Researcher: The target is a DUF1491 domain-containing protein from Alphaproteobacteria, possibly just one domain of it.

Target sequence: MFGIATSIIVQRLTQMVNNQAGYAVVVHRGDPTGGILLVLLEHPCGINLFQPERHLETNTIEWRLAKENMPEAEARQWVEHYTSFDADAWVISLEGKGSDDAMALLQDLVA

Starting nanobody, numbered sequentially rather than by an antibody scheme: QVQLQESGGGLVQPGGSLRLSCAASGTDFRLLAMGWYRQAPGKERELVASITASGRTKYAESVEGRFTISRDNVKNTLYLQMNSLKPEDTAMYYCRDILWDSWGQGTQVTVSS

Co-folded model of the target and the binder:
Amino acid sequence: MFGIATSIIVQRLTQMVNNQAGYAVVVHRGDPTGGILLVLLEHPCGINLFQPERHLETNTIEWRLAKENMPEAEARQWVEHYTSFDADAWVISLEGKGSDDAMALLQDLVA
Amino acid sequence: QVQLQESGGGLVQPGGSLRLSCAASGTDFRLLAMGWYRQAPGKERELVASITASGRTKYAESVEGRFTISRDNVKNTLYLQMNSLKPEDTAMYYCRDILWDSWGQGTQVTVSS
């Protein structure tokens, strides 16, 4: 899927955020090697959902904004609905310091 | 911008078979969890079968054992093999990309004598 096990990606991202006194949590545990990774970024204005998209022209993966400024209840319902179809998916939530660095690391790890 | 186009529907006798195809374009099909849905006249659209990006499948009870969902990640195509078709399988069939919530236009399946 990403050329590196998804569980390792998740471990590194959560460690980076937590080590910088941010807040990171695994919302849904998926398949450790081949599960797709979805990222919730929490901001004061709401929760932003990022989903992976592979650009066929460059063969690169980017996490693109799929939903913006969701209330917490809407984000929870979306996660429950999606993971009912794709139980292999990982969903993580990142908040505070280190979140932007974690998204940059994610891009580097799958490059 | 996932674009989905179904094909393979048609008129078939009870007990017959059809194979539906859904061509995906505009993104990497390999990342998508996909589903087939159907809608009969006067009924709500219902899930028939789903397949995860890793290839795990689920089926509605009414079609289990008769229908098979599959994917070809080289051709970016989702399939539904429908065997032992019954009149109650008559419906418009849609493919759906569950990750980005995109739908095709549908293909009609009619099972009649």

What is the site like?

Modeller: It includes the target's helical Y82 and F85, a strand running from Q51 to R54, and loops carrying the acidic D86 and D88. All structures and outcomes here are computed, not measured.

Researcher: What does the first round show, with W to Y at position 100 in CDR3?

Modeller: It ranks lower than the parent, the best design so far. Tryptophan rests against the target's Q51 and A66. Tyrosine trades these for a hydrogen bond to the backbone of target P52, and binder L99 loses its backbone bond to Q51. We keep tryptophan.

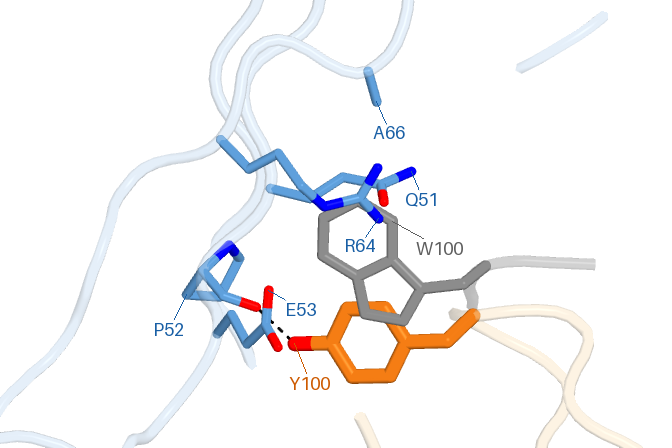
W to Y at position 100, with the old side chain gray, the new one orange, and target Q51, P52 and A66 blue. These views use one predicted model apiece and draw its polar contacts as dashes; the text counts only contacts that most of the models share.

Researcher: And S to L at position 54, in CDR2?

Modeller: That is predicted to boost binding greatly, and it becomes the parent. Serine hydrogen-bonds to target D88, whereas leucine nestles against the target's D31, G34 and D88. Even beside acidic residues, covering more surface seems worth more than that bond.

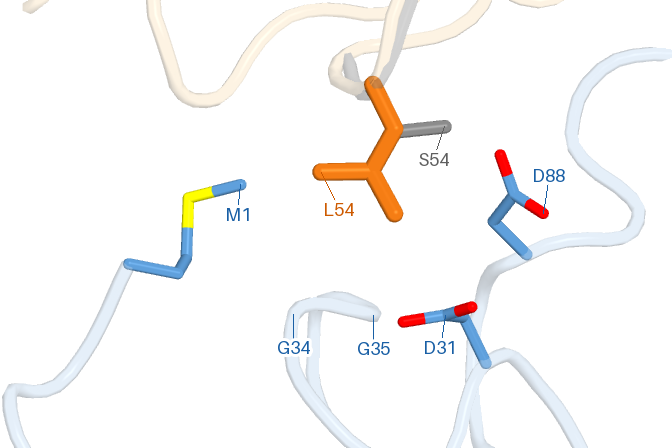
S to L at position 54, with target D31, G34 and D88.

Researcher: What about D to Y at position 28, in CDR1?

Modeller: This is a poorer predicted binder, so aspartate stays. Its salt bridge to target R54 disappears as the nanobody repositions, with tyrosine meeting the target's E53, H55 and R64 and hydrogen-bonding to E62. Either the lost charge pair or the movement could be responsible.

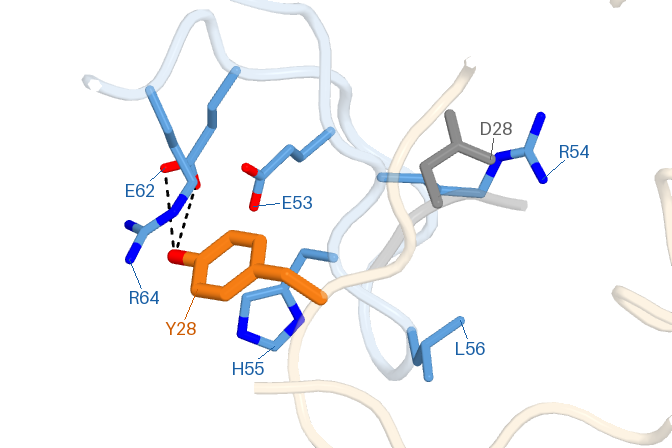
D to Y at position 28, the old binder overlaid on the new pose, with target R54, H55 and E62.

Researcher: How does R to Y at position 30 fare?

Modeller: It ranks lower and is dropped. The CDR1 arginine sits near target R54, a like charge, while tyrosine touches target M1 and hydrogen-bonds to its backbone. That looks favorable, so the contacts leave the result unexplained.

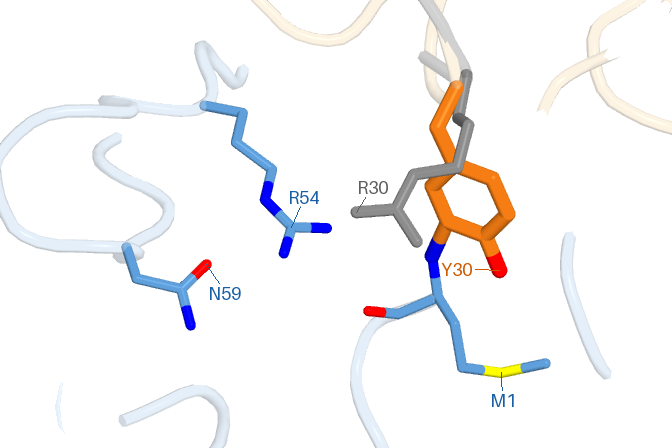
R to Y at position 30, with target M1 and R54.

Researcher: Suppose we try W to F at position 100?

Modeller: The substitution is predicted to be harmful. In this parent, tryptophan spans the target's Q51, R64 and A66, but phenylalanine lies against E53 instead. A single ring apparently cannot cover the same patch, so tryptophan remains.

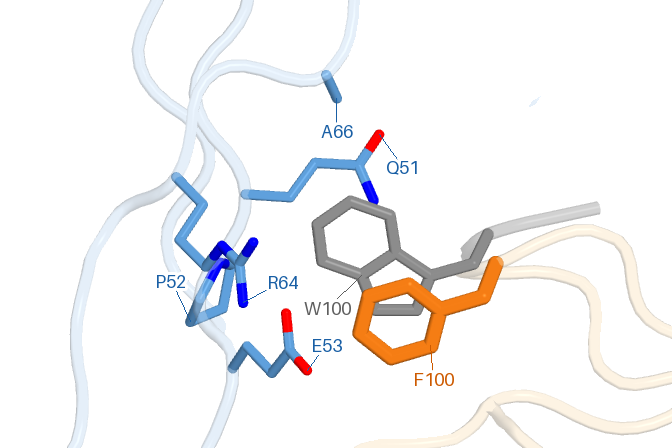
W to F at position 100, with target Q51, E53, R64 and A66.

Researcher: What of D to E at position 101, in CDR3?

Modeller: It ranks higher and is carried forward. Aspartate has no consistent partner, while glutamate forms a salt bridge with target K67 and a hydrogen bond with target W78. One extra methylene probably brings the same charge within reach.

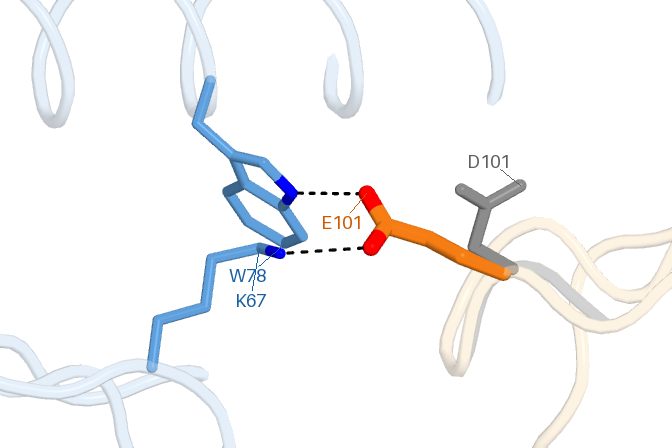
D to E at position 101, with target K67 and W78.

Researcher: And L to F at position 31, in CDR1?

Modeller: It is predicted to be harmless but no gain, so leucine stays. Phenylalanine retains leucine's contacts with the target's M1, P52 and E53 and adds F2, I36, R54 and I61. Touching more residues does not guarantee a better design.

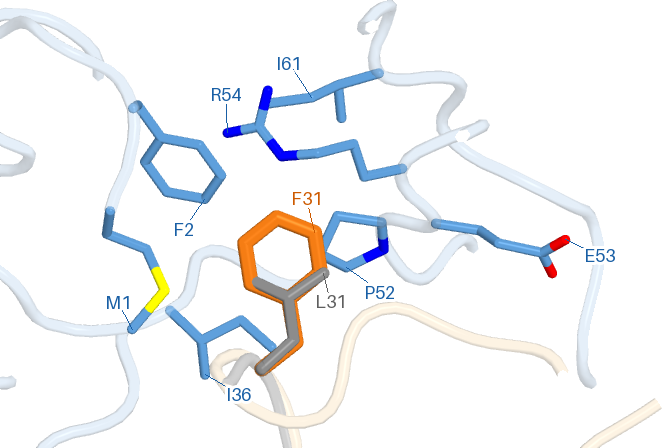
L to F at position 31, with target M1, F2, P52 and E53.

Researcher: What happens with L to V at position 99, in CDR3?

Modeller: It ranks far lower and is discarded. Leucine lies against the target's I36, Q51 and Y82. Valine keeps the backbone bond to Q51 and the Y82 contact but loses the other packing, suggesting that this hydrophobic spot needs leucine's reach.

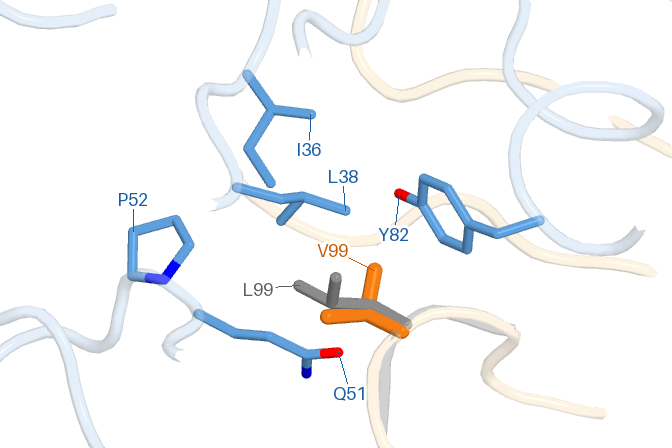
L to V at position 99, with target I36, Q51 and Y82.

Researcher: How about W to T at position 100?

Modeller: That is a much poorer predicted binder, and the parent stands. Of tryptophan's target partners, Q51, R64 and A66, threonine only grazes Q51. Binder L99 also loses target I36 and its backbone bond to Q51, so the large ring may help seat its neighbor.

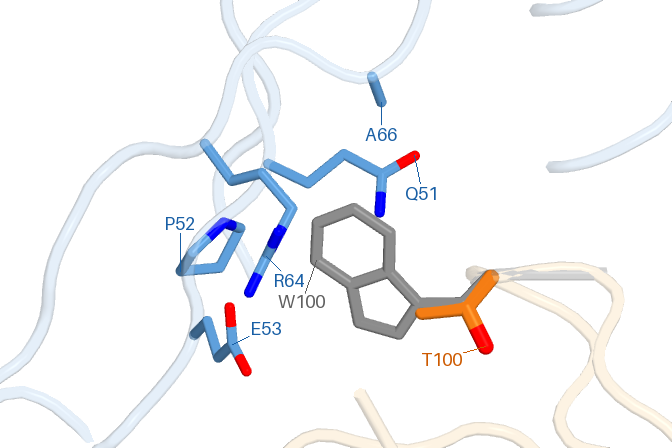
W to T at position 100, with target Q51, R64 and A66.

Researcher: What does L to Y at position 31 do?

Modeller: It is predicted to diminish binding, so we keep leucine. Tyrosine touches the target's M1 and R54 but gives up P52 and E53, while binder L99 loses target I36. Since phenylalanine is tolerated, the hydroxyl is the likely difficulty.

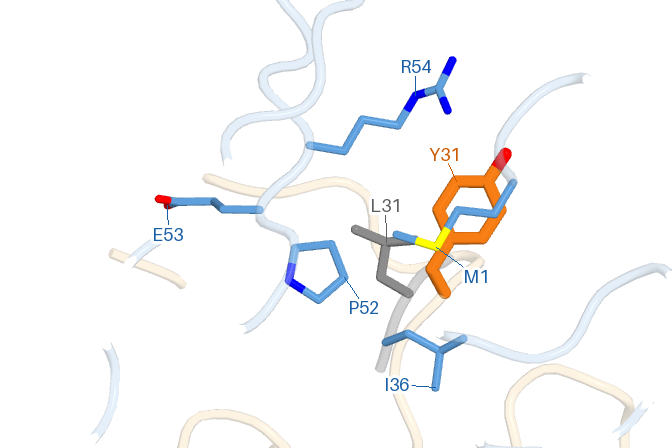
L to Y at position 31, with target M1, P52, E53 and R54.

Researcher: And E to W at position 101?

Modeller: The design ranks far lower, and glutamate stays. Its links to the target's K67 and W78 vanish, tryptophan finds no lasting partner, and the nanobody settles differently. Bulk appears to be no replacement for a well-placed negative charge.

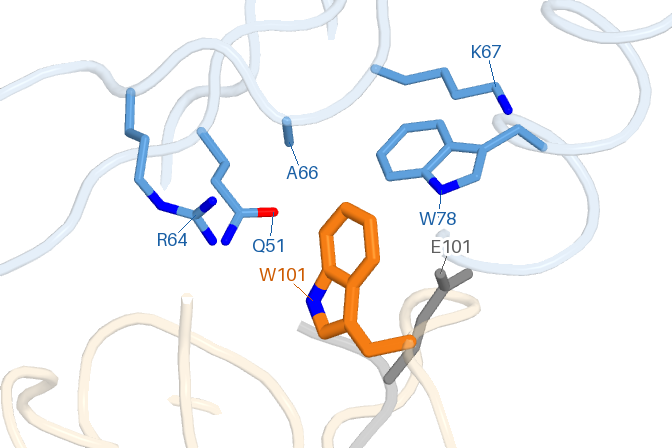
E to W at position 101, with target K67 and W78.

Researcher: What comes of L to K at position 31?

Modeller: It is predicted to be very harmful and is set aside. Lysine loses leucine's contacts with the target's M1, P52 and E53 and puts a positive charge near target R54. Lost packing and repulsion may both contribute.

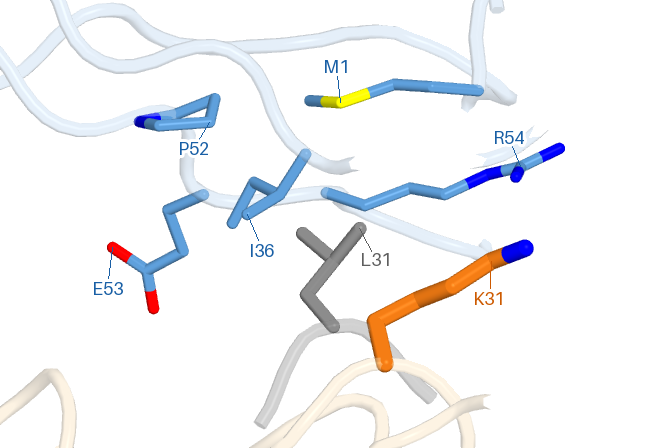
L to K at position 31, with target M1, P52, E53 and R54.

Researcher: How does L to F at position 54 compare?

Modeller: It ranks far below the parent, which keeps leucine. Both side chains meet the target's D31, G34 and D88, so the contacts do not explain the drop. The rigid ring may fit this loop surface less well.

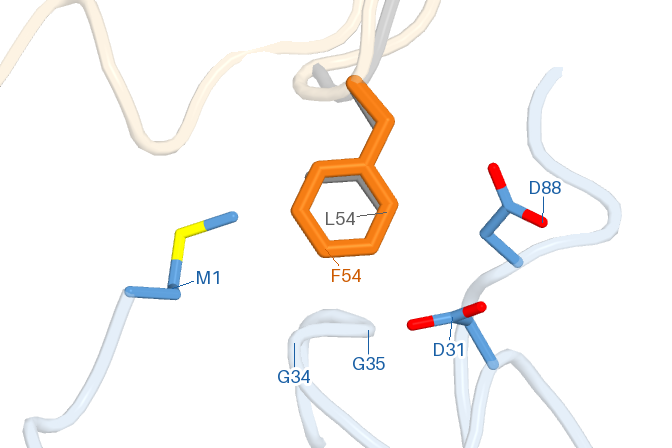
L to F at position 54, with target D31, G34 and D88.

Researcher: What about T to S at position 52, in CDR2?

Modeller: This is a better predicted binder and becomes the parent. Serine keeps threonine's contact with target D86 but lacks its hydrogen bond to target D88. Binder S50 now meets target F85, while binder A33 eases away from D86. Removing a methyl perhaps lets CDR2 settle more comfortably.

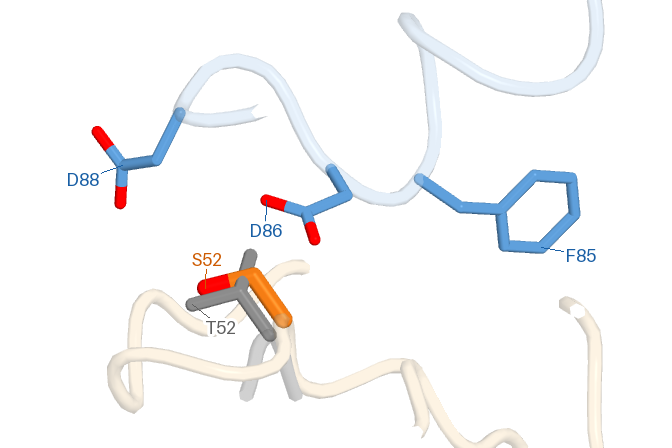
T to S at position 52, with target F85, D86 and D88.

Researcher: And R to H at position 56, also in CDR2?

Modeller: It ranks about level, so arginine is retained. Arginine lies against target D88 and forms a salt bridge, while histidine hydrogen-bonds to it. Either polar interaction seems sufficient.

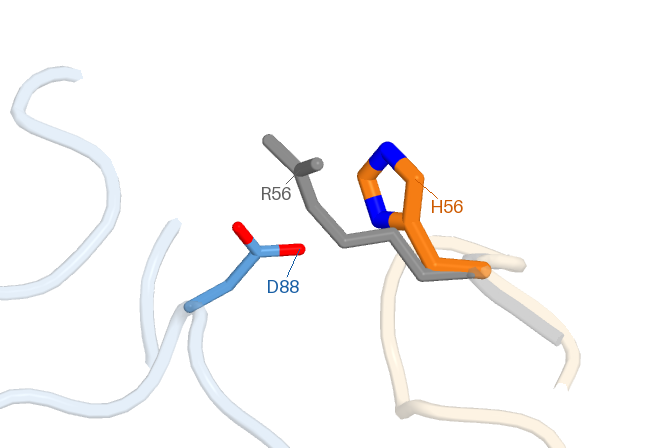
R to H at position 56, with target D88.

Researcher: What does A to M at position 33, in CDR1, give?

Modeller: It is predicted to diminish binding sharply and is not kept. Alanine only brushes the target's Y82, F85 and D86. Methionine presses against them, but binder S50 loses F85 and binder S52 loses D86, suggesting that the extra bulk pushes CDR2 away.

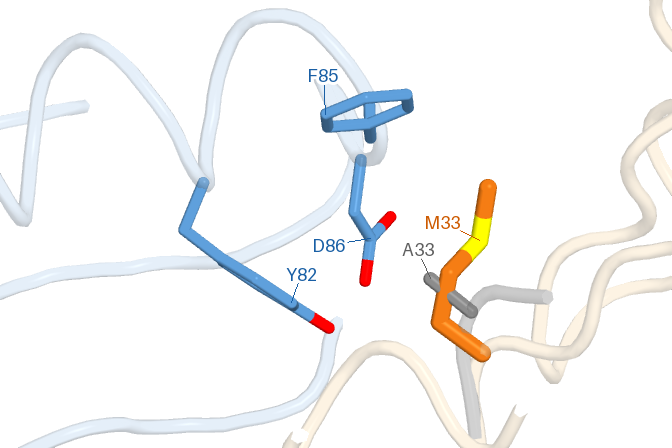
A to M at position 33, with target Y82, F85 and D86.

Researcher: Which design comes out best overall?

Modeller: The one combining S to L at position 54, D to E at position 101 and T to S at position 52. It ranks far higher than the start, with a confidently predicted interface.

Final sequence: QVQLQESGGGLVQPGGSLRLSCAASGTDFRLLAMGWYRQAPGKERELVASISALGRTKYAESVEGRFTISRDNVKNTLYLQMNSLKPEDTAMYYCRDILWESWGQGTQVTVSS

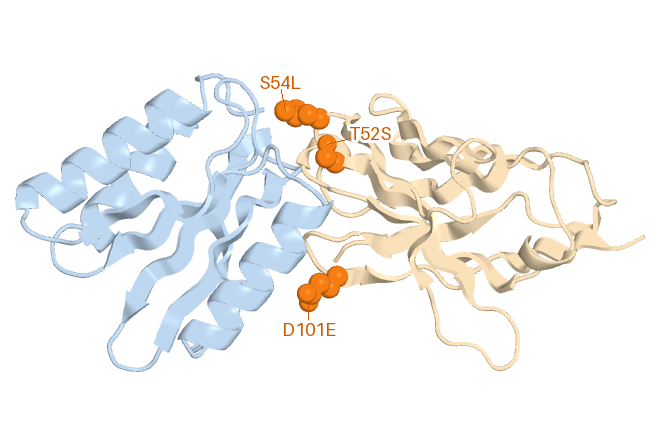
The final complex, with the target pale blue, the binder pale orange and the substituted side chains as orange spheres.

Researcher: So what does this target want from a binder?

Modeller: In CDR3, the predictions favor leucine at 99 against the target's I36, Q51 and Y82, tryptophan at 100 over Q51 and A66, and glutamate at 101 reaching K67. In CDR2, they favor a small serine at 52, leucine at 54 against the target's D31, G34 and D88, and arginine or histidine at 56 facing D88. In CDR1, they favor aspartate at 28 paired with target R54, arginine over tyrosine at 30, and nonpolar leucine or phenylalanine at 31. Binder L47 and I98 also touch target F85, but neither is varied.

The predictions argue against smaller side chains at binder positions 99 and 100, tyrosine or lysine at 31, and bulky replacements at 28, 33 and 101. At 54, they favor leucine's moderate size and disfavor phenylalanine's ring.